The starting design is a 121-residue nanobody directed at a FeoA family protein from Membranihabitans. It sits mainly against the target's strands, with CDR3 running along one of them and CDR2 resting on a nearby loop. Nothing here has been assayed: every structure and every effect on binding is a model's prediction.

Target sequence: MAIIDLSQLKTYTPALIHQIHNSFCEVRLLELGFLPGKKIEVIRKSPFGHTFYIKTNSGCFALRKNEASSIQVKCI

Starting design: QVQLVESGGGSVQAGGSLRLSCAASGVDFNVNEMGWFRQAPGKQREFVAAIRVKSGSTYYADSVKGRFTITRDNAKNTMYLQMDSLKPEDTAVYYCNALKVYPSGRAEFYWGQGTQVTVSS

Numbering is sequential along each chain, with no antibody scheme, and mutated positions are always the binder's. In CDR3, G105 and A107 make backbone-to-backbone hydrogen bonds with the target's A62 and C60, while L99 and F109 lie against its Y53 and I43, respectively. The binder's R52, S57 and Y59 gather around the target's F48, and E33 in CDR1 forms a salt bridge with the target's R44.

## Step 1: positions 101 and 106

Q: Is binding impaired by V to L at position 101 with R to L at position 106?

A: Yes, it is predicted to be impaired. In CDR3, V101 rests on the target's A62 and R106 on its F61. The variant cannot be placed reliably, so its contacts are unknown and neither mutation can be singled out.

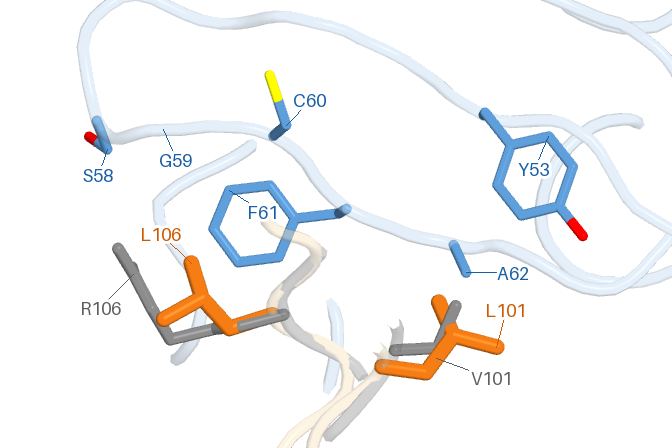
R to L at 106 and V to L at 101 near the target's F61 and A62, with old side chains gray, new ones orange and target residues blue. Throughout, dashed lines are the polar contacts of just the one model drawn; the discussion ignores those that don't recur across predictions.

## Step 2: position 101

Q: Is the variant with V to T at position 101 a stronger or weaker binder than the running best?

A: Neither; it is predicted to be about on par. Threonine keeps valine's branched shape but adds a hydroxyl. Whether it still meets the target's A62 is unclear, as the pose is uncertain. V101 stays.

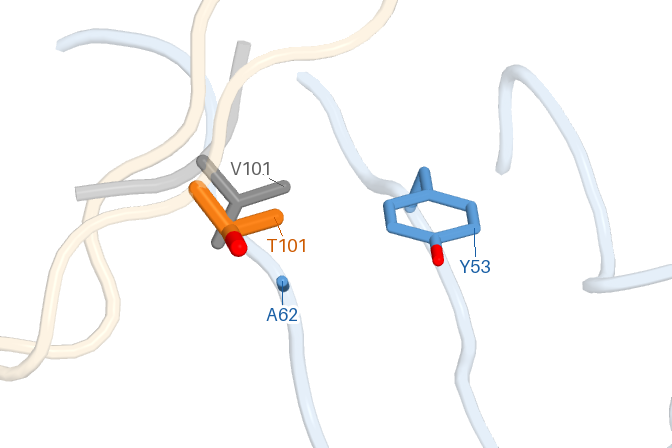
V to T at 101 near the target's Y53 and A62.

## Step 3: position 33

Q: Would ordering E to M at position 33 give me a better binder than I have now?

A: No, the model expects a worse one. Methionine has neither the charge to pair with the target's R44 nor glutamate's capacity for hydrogen bonding. That plausibly explains the loss, though no dependable pose confirms it.

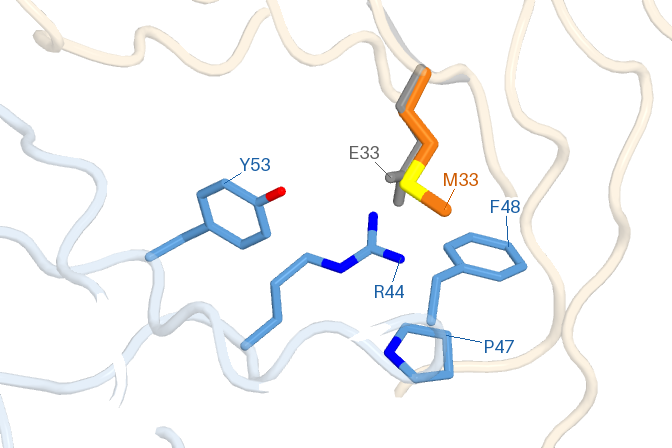
E to M at 33, laid onto the earlier pose, near the target's R44, F48 and Y53.

## Step 4: positions 33, 104, 106 and 109

Q: Is binding impaired by E to G at position 33, S to R at 104, R to F at 106 and F to I at 109?

A: Yes, according to the prediction. The original residues meet the target at R44, R28, F61 and the I43/C60 patch, in that order. Losing the glutamate may matter again, but four mutations and an unresolved pose leave the cause open.

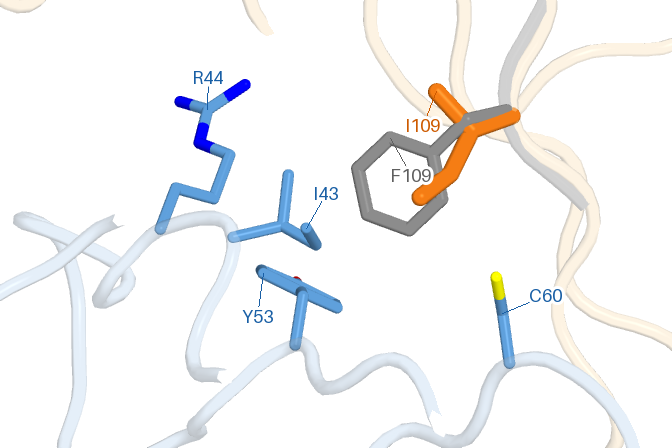
F to I at 109, laid onto the earlier pose, near the target's I43, R44, Y53 and C60.

## Step 5: position 101

Q: Is the variant with V to Y at position 101 a stronger or weaker binder than the running best?

A: Neither, as modelled, and again the placement is unreliable. A large ring does about as well as valine or threonine, suggesting that the contact with the target's A62 matters little. The starting design remains the running best.

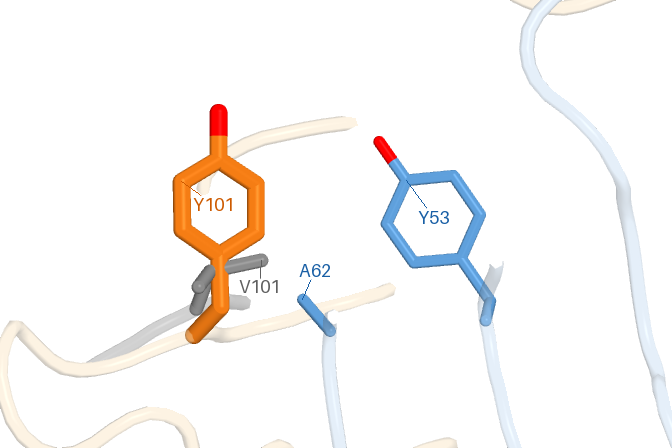
V to Y at 101 near the target's Y53 and A62.

## Step 6: positions 33 and 57

Q: Would ordering E to P at position 33 with S to L at 57 give me a better binder?

A: No, a worse one is predicted. Proline cannot bridge to the target's R44 and constrains the backbone, while leucine adds bulk where serine meets the target's F48. No trustworthy pose emerges, but the result fits the earlier replacements of E33.

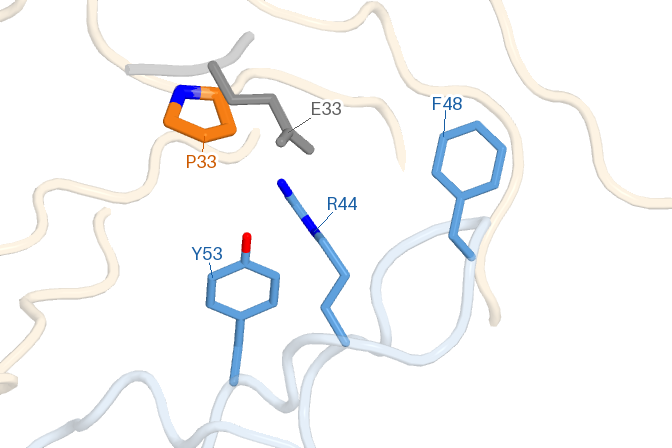
E to P at 33 near the target's R44, F48 and Y53.

## Step 7: positions 59 and 107

Q: Is binding impaired by Y to P at position 59 with A to K at 107?

A: Yes, the model has it impaired. Y59 covers the target's P47 and F48, and A107 sits against its C60 and F61. Proline may distort the binder's backbone, or lysine's charge may suit that nonpolar patch poorly. With the pose in doubt, both remain guesses.

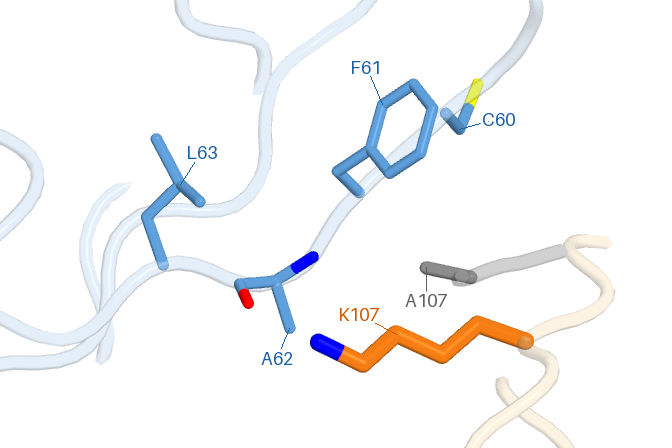
A to K at 107, laid onto the earlier pose, near the target's C60, F61 and A62.

## Step 8: positions 59 and 109

Q: Is the variant with Y to K at position 59 and F to M at 109 a stronger or weaker binder than the running best?

A: Stronger, by prediction. K59 keeps tyrosine's contacts with the target's P47 and F48, presumably through its hydrocarbon stem. M109 retains the target's I43, leaves C60 and reaches R44 and Y53, so a flexible chain may fit here better than a rigid ring. The credit cannot be divided, and both mutations carry forward.

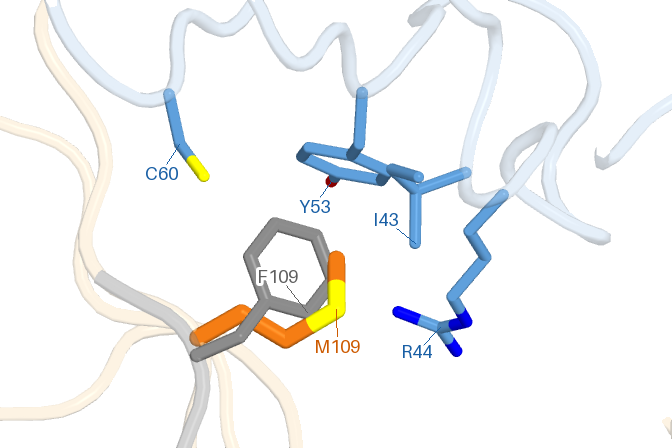
F to M at 109 near the target's I43, R44, Y53 and C60.

## Step 9: position 57

Q: Would ordering S to R at position 57 give me a better binder than I have now?

A: No, an equivalent one is expected. In the running best, this CDR2 serine only grazes the target's F48. Arginine lies more fully against the ring without apparent benefit, so S57 stays.

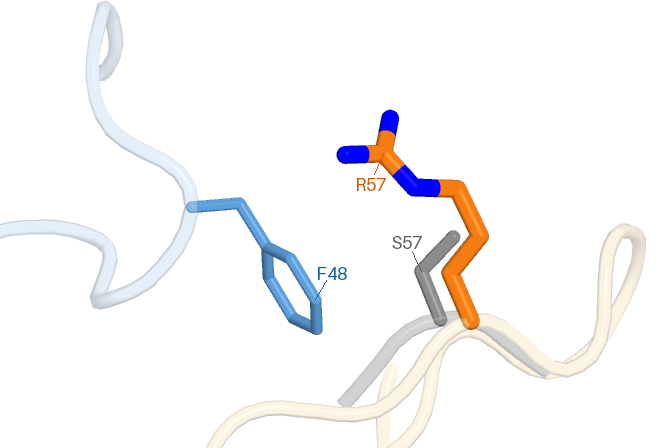
S to R at 57 beside the target's F48.

## Step 10: position 104

Q: Is binding impaired by S to T at position 104?

A: No, predicted binding is preserved. S104 makes a backbone hydrogen bond to the target's R28, whereas threonine merely brushes R28 and L32. That bond therefore seems dispensable. The running best is unchanged.

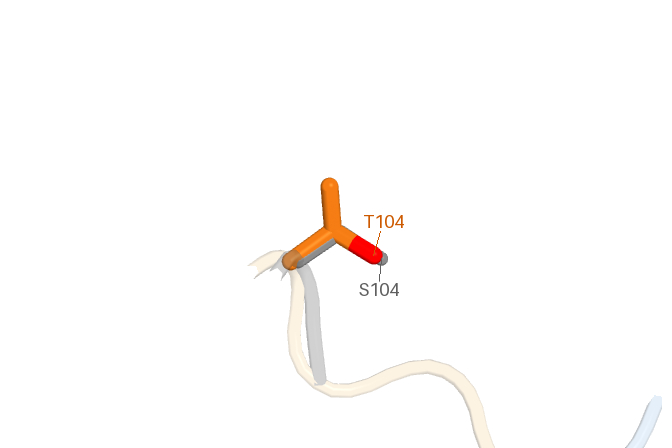
S to T at 104, with no target residue near enough to draw.

## Step 11: position 107

Q: Is the variant with A to I at position 107 a stronger or weaker binder than the running best?

A: Stronger, the model says. Isoleucine keeps the backbone bond to the target's C60 and extends alanine's contacts from C60 and F61 to Y53 and A62. The binder's L99 loses touch with the target's R44, and V101 with A62, but filling this nonpolar patch apparently outweighs that. I107 carries forward.

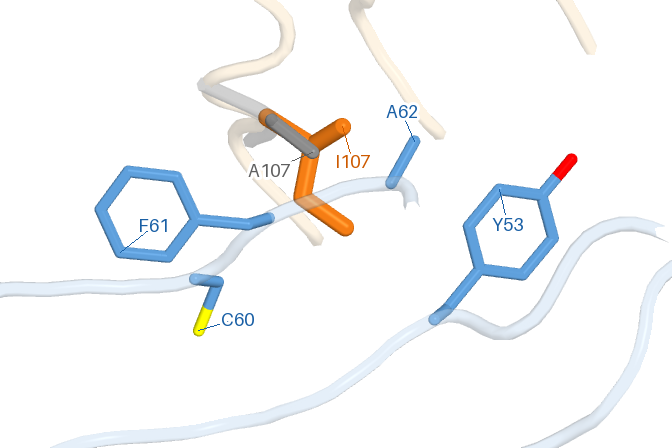
A to I at 107 among the target's Y53, C60, F61 and A62.

## Step 12: positions 52, 59, 99 and 107

Q: Would ordering R to D at position 52, K to Y at 59, L to V at 99 and I to S at 107 give me a better binder?

A: No, it is computed to be worse. The first three positions keep their partners. S107 keeps the C60 backbone bond and adds a hydrogen bond to the target's F61 backbone, but loses nonpolar contact with Y53, C60 and A62. Elsewhere, the binder's E33 gains hydrogen bonds and V101 regains the target's A62. The emptied patch is a likely cause, though it is not isolated.

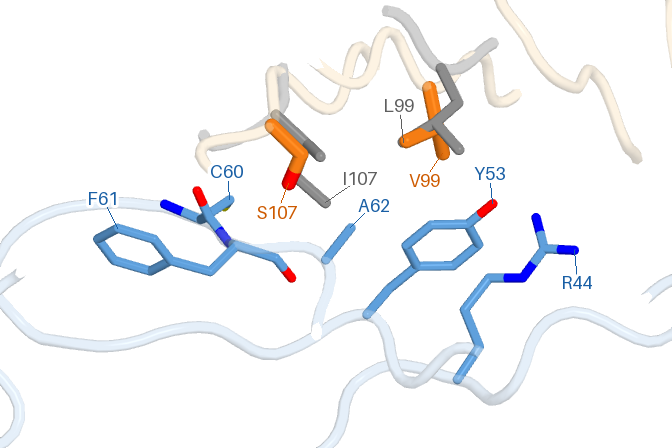
I to S at 107 and L to V at 99 near the target's Y53, C60, F61 and A62.

## Step 13: positions 32 and 51

Q: Is binding impaired by N to R at position 32 with I to L at 51?

A: Not at all; it is predicted to be enhanced. Position 32 in CDR1 has no lasting target contact either way, and position 51 in CDR2 still only skims the target's F48. The binder's E33 trades its salt bridge for hydrogen bonds to the target's S46 and Y53. Direct contacts do not explain the gain, which may be indirect. Both mutations are kept.

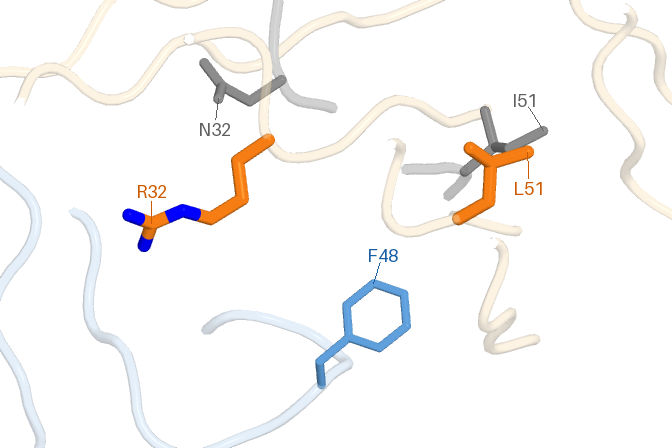
I to L at 51 and N to R at 32, with the target's F48.

## Step 14: positions 51 and 57

Q: Is the variant with L to I at position 51 and S to R at 57 a stronger or weaker binder than the running best?

A: Neither; the prediction is about level. I51 remains marginal, R57 again leans on the target's F48, and the binder's R106 gains a hydrogen bond to the target's S58 backbone. Undoing L51 costs nothing evident, hinting that R32 matters more in step 13. Neither mutation is adopted.

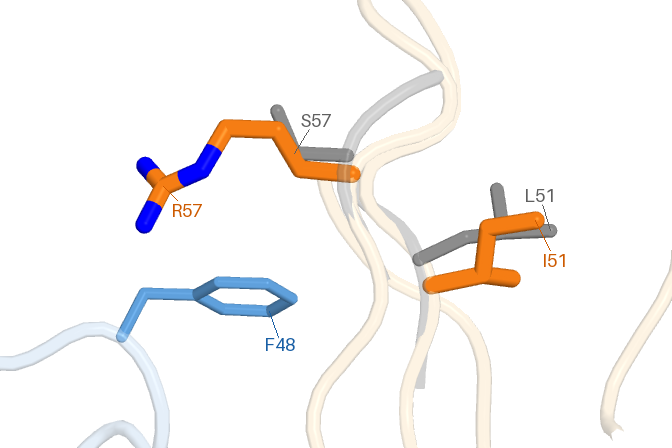
S to R at 57 and L to I at 51 near the target's F48.

## Step 15: positions 52, 99, 107 and 109

Q: Would ordering R to D at position 52, L to V at 99, I to A at 107 and M to E at 109 give me a better binder?

A: No, a worse one is expected. D52 still meets the target's F48, and V99 touches its Y53 and R44. A107 loses side-chain contact with the target's C60 and A62, while E109 swaps methionine's packing for a salt bridge to R44. The binder's E33 also regains its bridge and V101 its contact, while S104 loses its hydrogen bond. Added charge pairing seems not to repay the lost nonpolar surface, although D52 could contribute too.

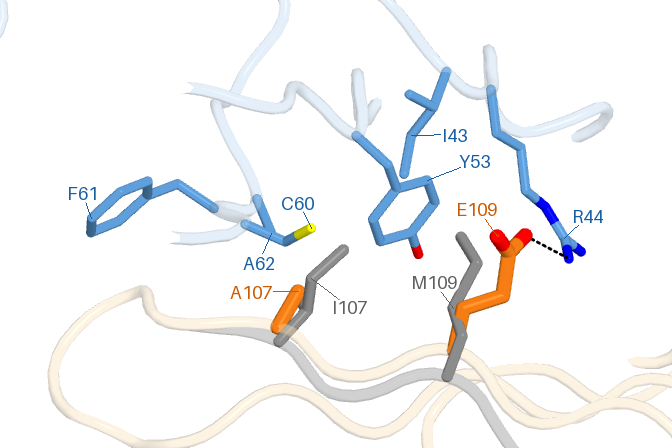
I to A at 107 and M to E at 109 near the target's I43, R44, Y53 and C60.

## Step 16: positions 29, 99, 104 and 105

Q: Is binding impaired by F to S at position 29, L to V at 99, S to R at 104 and G to Y at 105?

A: Not at all; the model finds it enhanced. Position 29 makes no steady contact before or after, and V99 stays on the target's Y53. R104 gives up the bond to the target's R28 and lightly touches L32 and F61. Y105 keeps glycine's backbone bond to the target's A62, nestles against R28, L32, L63 and E67, and hydrogen-bonds to R28 and E67. The binder's E33 recovers its salt bridge. Tyrosine is the likeliest source of the gain, though it is never tested alone. All four mutations are kept.

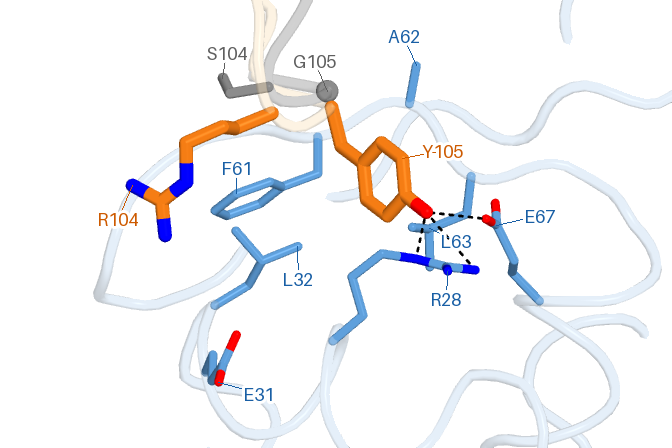
G to Y at 105 and S to R at 104 near the target's R28, L32, L63 and E67.

## What this target wants

The design from step 16 is the best overall. It is predicted to bind far better than the start, with moderate confidence in the modelled interface.

Final design: QVQLVESGGGSVQAGGSLRLSCAASGVDSNVREMGWFRQAPGKQREFVAALRVKSGSTKYADSVKGRFTITRDNAKNTMYLQMDSLKPEDTAVYYCNAVKVYPRYRIEMYWGQGTQVTVSS

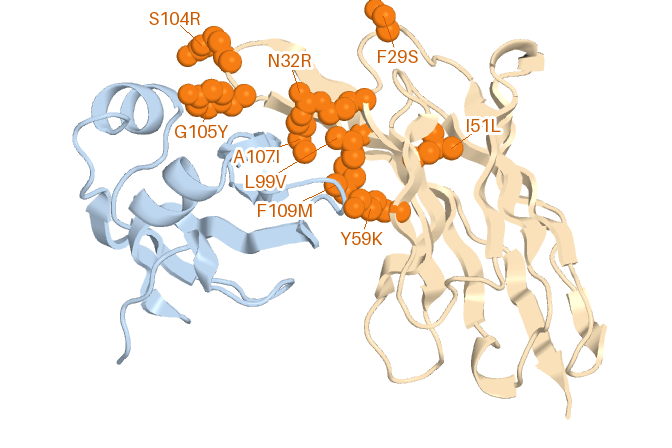
The final complex, with the target pale blue, the binder pale orange and side chains that differ from the start as orange spheres.

The predictions favor a CDR3 whose backbone pairs with the target's C60 and A62 and whose side chains fill the surface alongside. The clearest case is a branched nonpolar residue at 107, against the target's Y53, C60, F61 and A62. With less direct evidence, they favor a flexible nonpolar chain at 109, toward I43, R44 and Y53, and tyrosine at 105, whose ring and hydroxyl suit the mixed surface of R28, L32 and E67.

They also favor keeping the binder's E33, which finally engages the target's R44, S46 and Y53, along with R106 against F61, and R52 and K59 at the F48 loop. Binder positions 57, 101 and 104 look tolerant, and extra contact need not help. The things to avoid are replacing E33 and, judging from combined mutations, introducing proline at 59, aspartate at 52, a small or charged residue at 107, or glutamate at 109.